The binder covers a largely hydrophobic stretch of β-strands on a VRR-NUC domain-containing protein, along with the loops and helices that border it. All structures and binding effects described here are computed predictions, and nothing has been measured.

The target sequence is: MRVLESVIENNLTRRVEDLGGLTYKLAPTGRINKPDRLVMLPNGKLFFVECKRPGEKPRPGQIREHERLRRLGYRVVVLDSHDVSFLYE

The starting design, a 70-residue minibinder, is: SPEEEAARLLKTVALDLIDELSKKASPRLAREFRRLRKRVSKSDDADELVAALHEIHELYKEMRAEAAAQ

Predicted structure:
């Protein structure tokens, strides 16, 4: 049985909201490979999250954008499972 | 520059978030979002824009608290 990307996204949203946080789907903008979502937690942490189907990897353009964001000091998580343990780190 | 790229991304995200959340906000919180939107629109500074994202989160928490009290 395949796990849809939306199932991963919905689980993330629910788990973040249970923590009192906010998820926001970033609007697609043509040529930008920005991550799917911004996640904000009550303790002032924020993450960019790229949701994928299990086993699916980011595209090369997405990898390049993720690296750029990480060099600027932002956290970028590729999430392809129901494991949201990164929210607690 | 990387700083300018970061500021552009952060501003876009902040403005979109403000616009989405303010639609659901009470009149009081909508005024707070409008005030914040003006500040975000004028900023080209990544640090100010990160601070704005944290303020958006605080207003979101107030929205959740207001909704829970009703």
């Amino acid at each position: 049985m395949r796990v849809l990307e939306s199932v991963i996204e919905n689980n993330l949203t629910r788990r973040v909201e249970d923590l009192g946080g906010l998820t926001y789907k970033l609007a697609p903008t043509g040529r930008i490979n920005k991550p799917d979502r911004l996640v904000m937690l009550p303790n002032g942490k924020l993450f960019f999250v790229e949701c994928k189907r299990p086993g699916e990897k980011p595209r090369p353009g997405q990898i390049r954008e993720h690296e750029r964001l990480r060099r600027l000091g932002y956290r970028v998580v590729v999430l392809d499972s129901h494991d949201v343990s990164f929210l607690y780190e | 520059s990387p700083e300018e790229e970061a500021a552009r991304l952060l501003k876009t995200v902040a403005l979109d978030l403000i616009d989405e959340l303010s639609k659901k906000a009470s009149p009081r919180l909508a005024r707070e979002f409008r005030r914040l939107r003006k500040r975000v629109s004028k900023s080209d500074d990544a640090d100010e824009l990160v601070a704005a994202l944290h303020e958006i989160h605080e207003l979101y928490k107030e929205m959740r608290a207001e909704a829970a009290a009703q």

Binder helix 1 lies across target Tyr24, Leu26 and Phe48 and reaches the target helix bearing Arg68, Leu69 and Leu72. Binder helix 3 meets target Gly21, Leu22, Leu38, Met40, Gly44 and Tyr74. Each trial mutates the best design so far, called the reference, and is compared with it.

What follows from Leu17Trp and Glu20Tyr in binder helix 1, where Leu17 rests against target Tyr24 and Glu20 only grazes it? The pair is predicted to be damaging. The binder can no longer be placed reliably on the target. Two large rings may crowd this part of the interface, though neither mutation can be blamed alone.

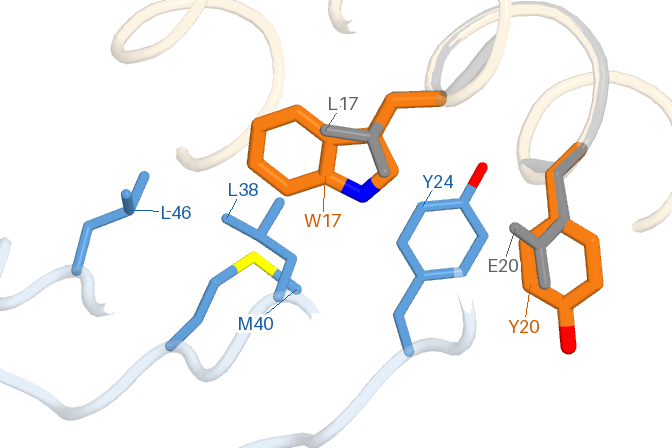
Leu17Trp and Glu20Tyr near target Tyr24, Leu38, Met40 and Leu46, with the old binder overlaid on the new pose, old side chains in gray, new ones in orange and target residues in blue. Only one of the repeated predictions is pictured each time, with dashes for its possible hydrogen bonds; the description keeps to bonds found in a majority of the models.

How does Tyr60His fare in binder helix 3, where the tyrosine leans on target Leu22? It is predicted to be tolerated, and the reference stays as it is. Histidine keeps the Leu22 contact, which suggests that a smaller, more polar ring can cover this leucine about as well.

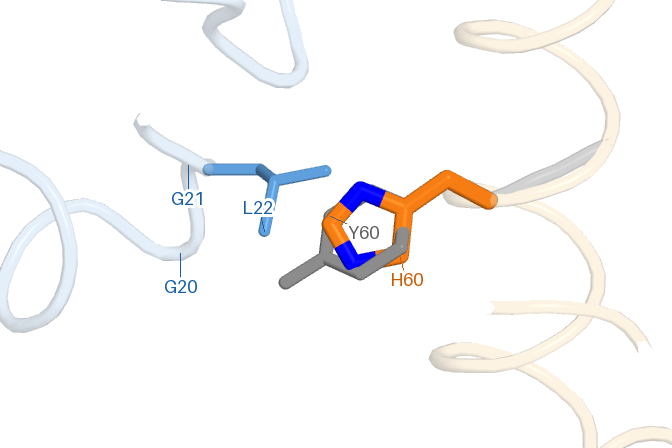
Tyr60His beside target Gly20, Gly21 and Leu22, with the old binder overlaid on the new pose.

What happens with Leu10Tyr and Leu17Lys, which replace helix 1 leucines that respectively brush target Tyr74 and press against target Tyr24? Together they are predicted to be damaging, and no dependable binding arrangement emerges. Putting a charge on a hydrophobic contact is a plausible cause, although the bulk at binder position 10 may contribute.

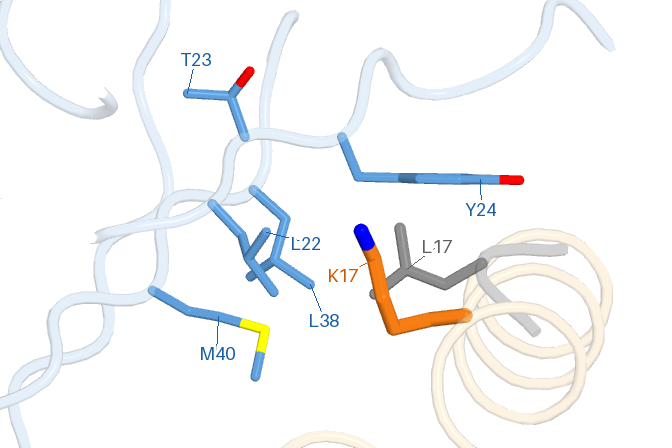
Leu17Lys with target Leu22, Thr23, Tyr24, Leu38 and Met40.

What about Leu21Val with Leu53Glu, when binder Leu21 has no consistent target contact and binder Leu53 sits against target Leu38? This combination is predicted to be damaging. The binder's position becomes uncertain, perhaps because a carboxylate is costly to bury against nonpolar strands. Valine also favors helices less than leucine does, and the trial cannot separate the two effects.

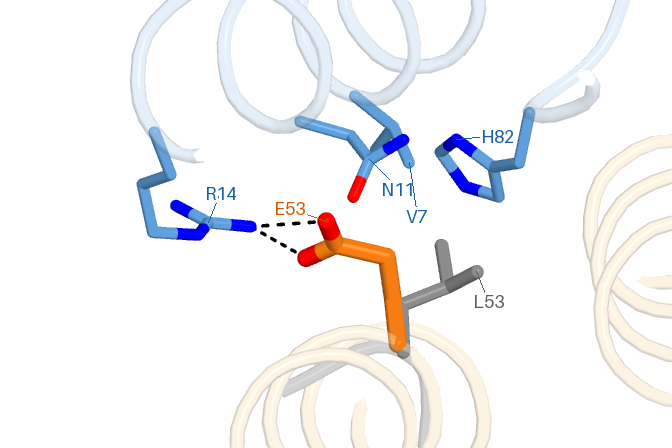
Leu53Glu with target Val7, Asn11, Arg14 and His82, the old binder superimposed on the new pose.

What does Leu17Ala do by itself, shortening the binder side chain that meets target Tyr24? The mutation is predicted to be damaging, and it leaves no trustworthy model of the complex. Alanine suits a helix and adds neither bulk nor charge, so the likely cost is the loss of leucine's hydrophobic surface.

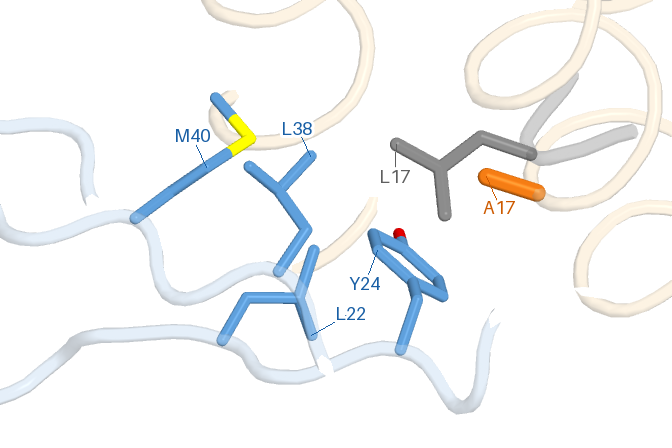
Leu17Ala with target Leu22, Tyr24, Leu38 and Met40.

And Leu17Arg, which puts a long, charged side chain at that same contact with target Tyr24? It too is predicted to be damaging, again without a reliable placement. Taken with the tryptophan, lysine and alanine variants, it suggests that binder position 17 needs a nonpolar side chain of about leucine's size.

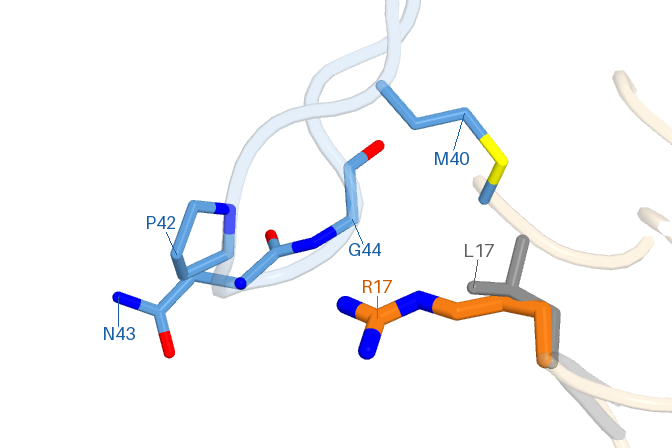
Leu17Arg with target Met40, Pro42, Asn43 and Gly44, the old binder overlaid on the new pose.

What comes of Ala6Val with His57Asn, when binder Ala6 skims target Leu72 and Tyr74, and binder His57 lies over target Gly21, Leu22 and Met40? The pair is predicted to be strongly advantageous and becomes the reference. Val6 settles against Tyr74, while Asn57 touches Gly21 and hydrogen-bonds to the backbone of target Gly20.

Elsewhere, binder Glu5 gains a salt bridge to target Arg31, binder Asp16 a hydrogen bond to target Tyr24, and binder Leu17 a contact with target Leu22, while binder Val13 leaves target Leu26. Valine probably fills a hydrophobic gap, and an amide suits the accessible backbone of a glycine loop, but each mutation's share of the gain is unknown.

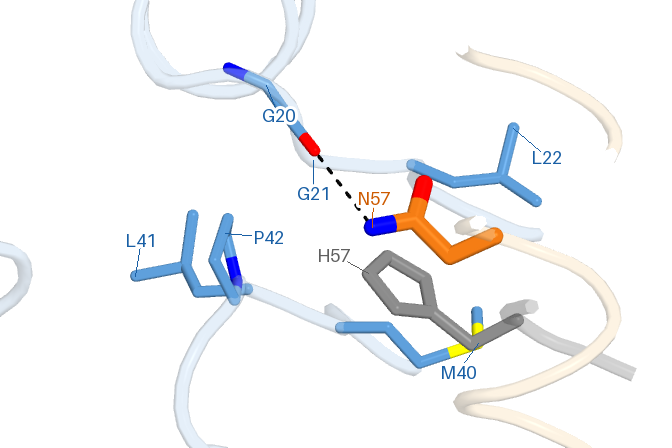
His57Asn with target Gly20, Gly21, Leu22 and Met40.

How do Val13Ile and His54Asn compare, given that binder Val13 now contacts target Tyr24 and binder His54 rests on target Gly44 and Lys45? They are predicted to be damaging and are not kept. Ile13 reaches target Tyr24, Leu26 and Leu38, Asn54 hydrogen-bonds to the backbone of target Asn43 and Gly44, and binder Leu17 picks up target Met40. The Lys45 contact goes, but the interface looks richer overall, so the contacts do not readily explain the result.

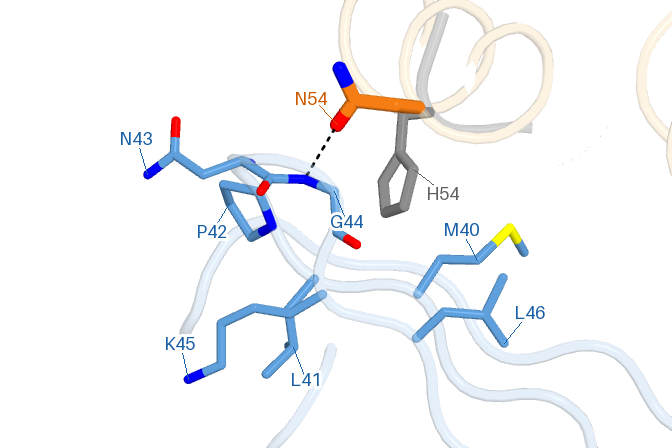
His54Asn beside the target segment from Met40 to Leu46.

What is the effect of Leu21Tyr, at a helix 1 position with no lasting target contact? Tyrosine is predicted to be tolerated, leaving the reference unchanged. It reaches target Leu22 and binder His54 gains target Met40, but binder Arg64 loses its hydrogen bond to the backbone of target Glu17. These changes may offset one another.

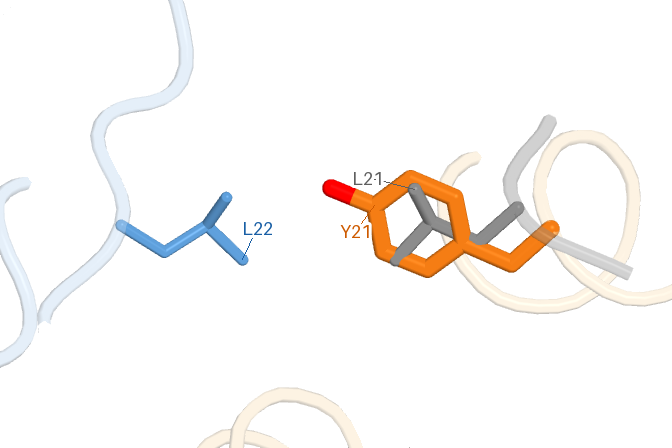
Leu21Tyr beside target Leu22.

What if Glu5Asp and Val50Ala shorten both the binder glutamate that pairs with target Arg31 and Arg68 and the valine that sits on target Leu46? The result is predicted to be severely damaging. Asp5 retains only the Arg68 salt bridge, and Ala50 scarcely reaches Leu46. Each keeps its chemical character, so lost reach at either or both positions is the likely problem.

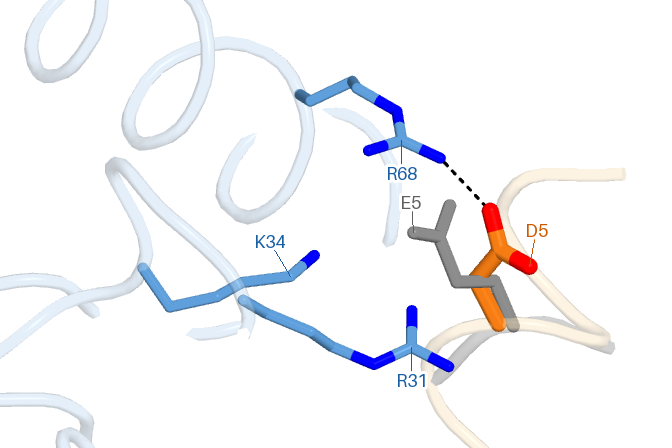
Glu5Asp with target Arg31, Lys34 and Arg68.

How does the binder respond to Glu5Leu alone, replacing that same partner of target Arg31 and Arg68? This single mutation is predicted to be severely damaging. Leu5 lies against Arg31 but cannot form salt bridges. Binder Pro2 also parts from target Leu72, and binder Leu17 from target Leu22, suggesting that charge pairing here helps seat much of helix 1.

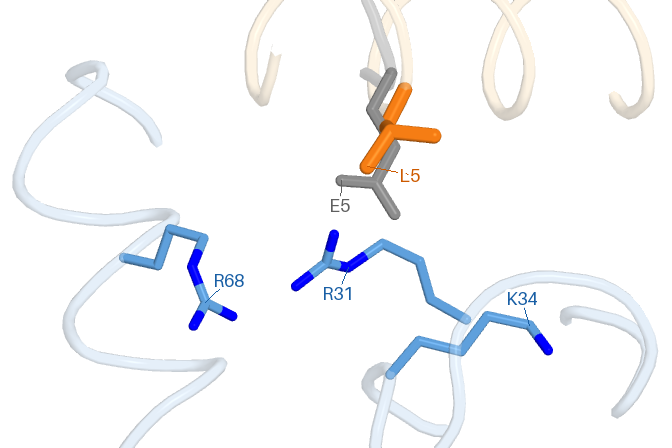
Glu5Leu with target Arg31, Lys34 and Arg68.

Where does Lys61Arg lead, changing a helix 3 lysine that touches target Gly20? It is predicted to be advantageous and is carried into the reference. Arg61 touches the same glycine, so the contacts offer no clear explanation for the gain.

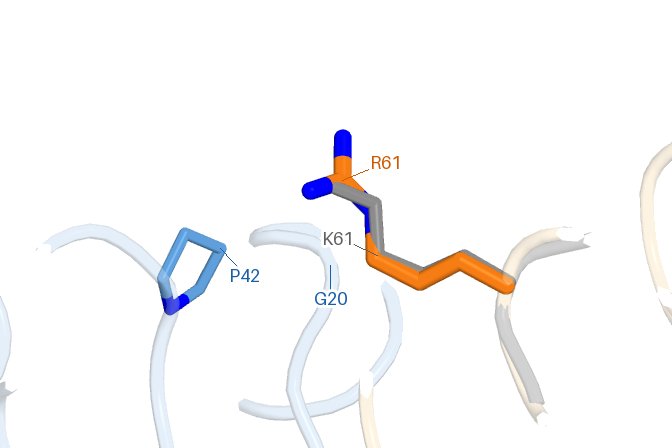
Lys61Arg near target Gly20 and Pro42.

What of Ile56Val, at a helix 3 residue that only just reaches target Leu22? The mutation is predicted to be tolerated and is not adopted. Valine makes the same glancing contact, so the missing carbon probably matters little to the interface.

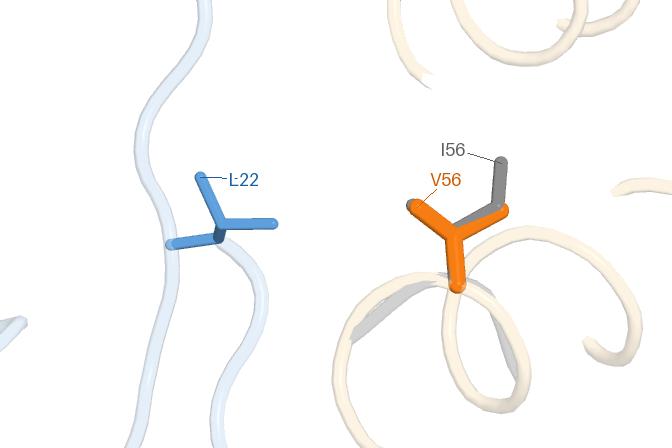
Ile56Val beside target Leu22.

What do Glu5Lys and Leu53Phe do, when in the current reference binder Glu5 forms a salt bridge with target Lys34 and binder Leu53 rests on target Met40? They are predicted to be severely damaging. Lys5 finds no stable partner, while Phe53 spreads over target Leu38, Met40 and Leu46.

Binder Asn57 trades its hydrogen bond to target Gly20 for the backbone of target Met40 and Leu41. Binder His54 bonds to the backbone of target Pro42 and leaves Lys45, and binder Leu17 loses target Leu22. Charge reversal beside a basic patch is a likely cause, consistent with Glu5Leu, though the phenyl ring may also displace helix 3.

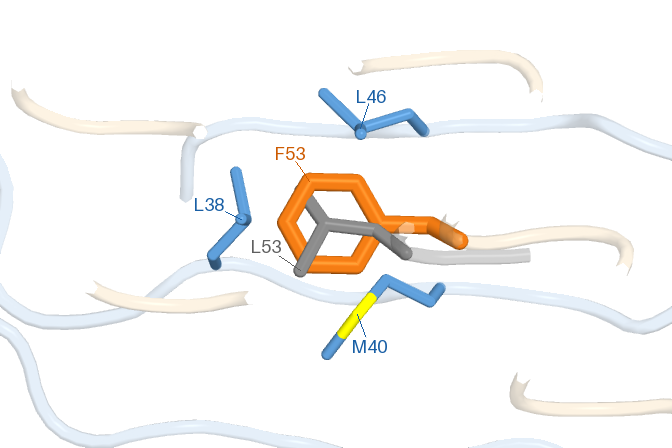
Leu53Phe with target Leu38, Met40 and Leu46.

How do Leu10Asp and Arg64Gln fare, where binder Leu10 lightly touches target Leu38 and Tyr74, and binder Arg64 hydrogen-bonds to the backbone of target Glu17? The pair is predicted to be highly damaging. The binder adopts a different pose, with Asp10 forming a salt bridge to target Arg14 and Gln64 making no persistent contact. A charge beside the hydrophobic surface, the lost hydrogen bond, or both may disfavor the earlier arrangement.

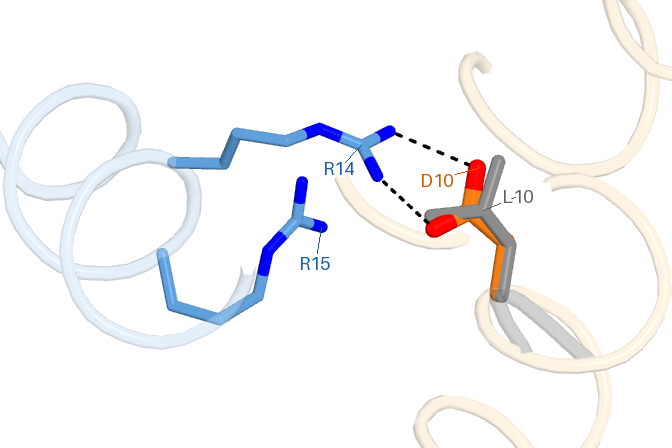
Leu10Asp with target Arg14 and Arg15, the old binder superimposed on the new pose.

What happens when Arg61Ile replaces the binder arginine lying against target Gly20? Isoleucine is predicted to be tolerated, and the reference keeps arginine. The Gly20 contact survives. Since isoleucine roughly matches arginine, which outperforms lysine, positive charge is unlikely to be what matters here.

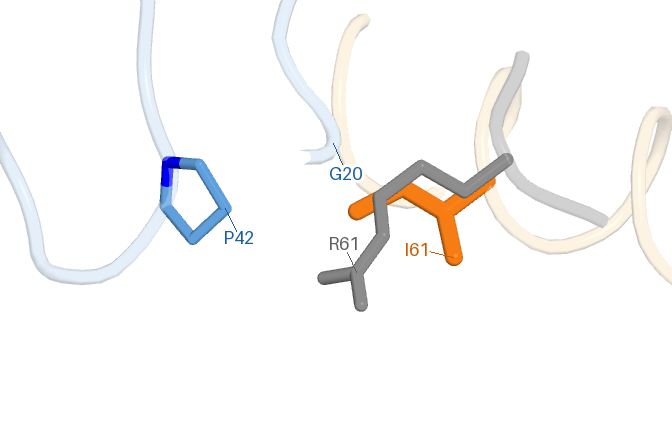
Arg61Ile near target Gly20 and Pro42.

What results from Val6Ile with Leu21Phe, when binder Val6 nestles against target Tyr74 and binder Leu21 now grazes target Leu22? The two are predicted to be tolerated together, and neither is retained. Ile6 adds target Leu69 and Phe21 covers Leu22, which gains contact with binder Asn57 but loses binder Leu17. The larger side chains may mostly redistribute the packing.

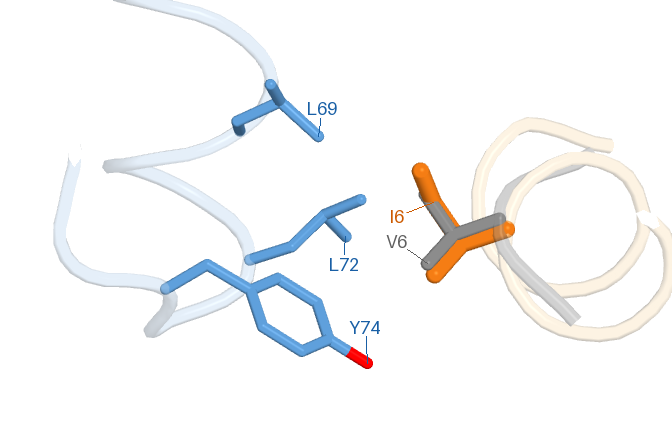
Val6Ile with target Leu69, Leu72 and Tyr74.

How does Arg64Lys compare, replacing the binder arginine that bonds to the backbone of target Glu17? It is predicted to be tolerated, and the reference stands. Lys64 forms a salt bridge with the Glu17 side chain instead, apparently an exchange of similar value.

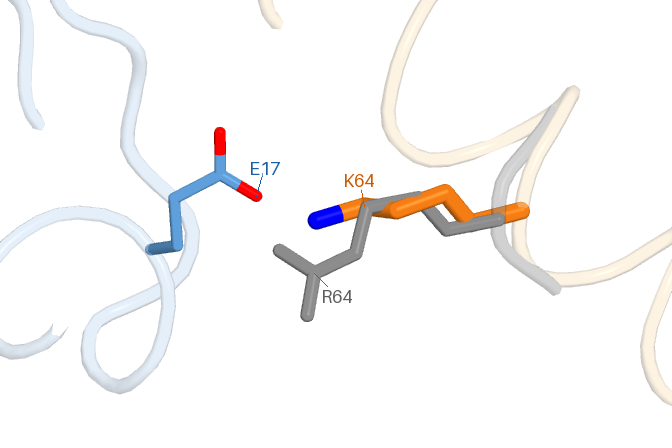
Arg64Lys beside target Glu17.

The best design overall carries Ala6Val, His57Asn and Lys61Arg, a set predicted to be strongly advantageous relative to the start, and its interface is modelled with confidence.

Its sequence is: SPEEEVARLLKTVALDLIDELSKKASPRLAREFRRLRKRVSKSDDADELVAALHEINELYREMRAEAAAQ

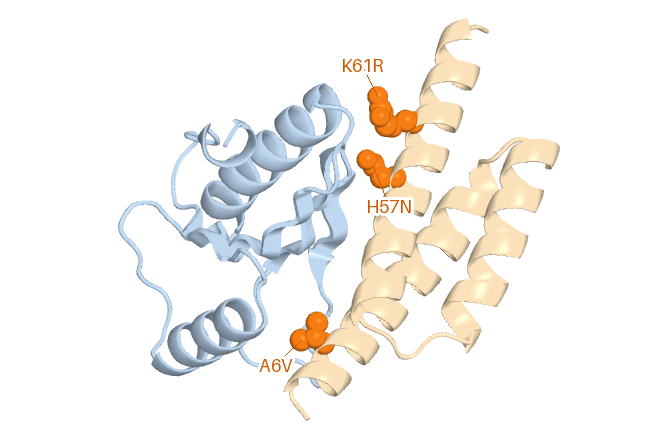
The whole final complex, with the target in pale blue, the binder in pale orange and the side chains that differ from the start as orange spheres.

What, then, does this target want from a binder? The predictions favor a hydrophobic center built from medium-sized side chains. On binder helix 1, Val6 meets target Tyr74, Leu9 meets Leu26 and Phe48, Val13 meets Tyr24, and Leu17 spans Leu22, Tyr24 and Met40. On binder helix 3, Val50, Leu53 and a ring at position 60 cover target Leu46, Met40 and Leu22 respectively, while His54 rests on target Gly44 and Lys45. The case is firmest for Leu17, since most of the others change only in pairs and Leu9 is untested.

Around that center, the predictions favor glutamate at binder position 5, facing the basic patch of target Arg31, Lys34 and Arg68. They also favor a design in which binder Asp16 hydrogen-bonds to target Tyr24 and binder Asn57, introduced with Val6, bonds to the backbone of target Gly20. Binder position 61 does well with arginine or isoleucine over Gly20, and position 64 with arginine or lysine beside target Glu17.

The predictions argue against shrinking or charging binder Leu17 and against removing the acid at position 5. Less directly, they disfavor extra bulk at position 17, acids at positions 10 and 53, and a smaller side chain at position 50. Added contacts alone are a poor guide, as aromatic rings at binder position 21 reach target Leu22 with no predicted gain in binding.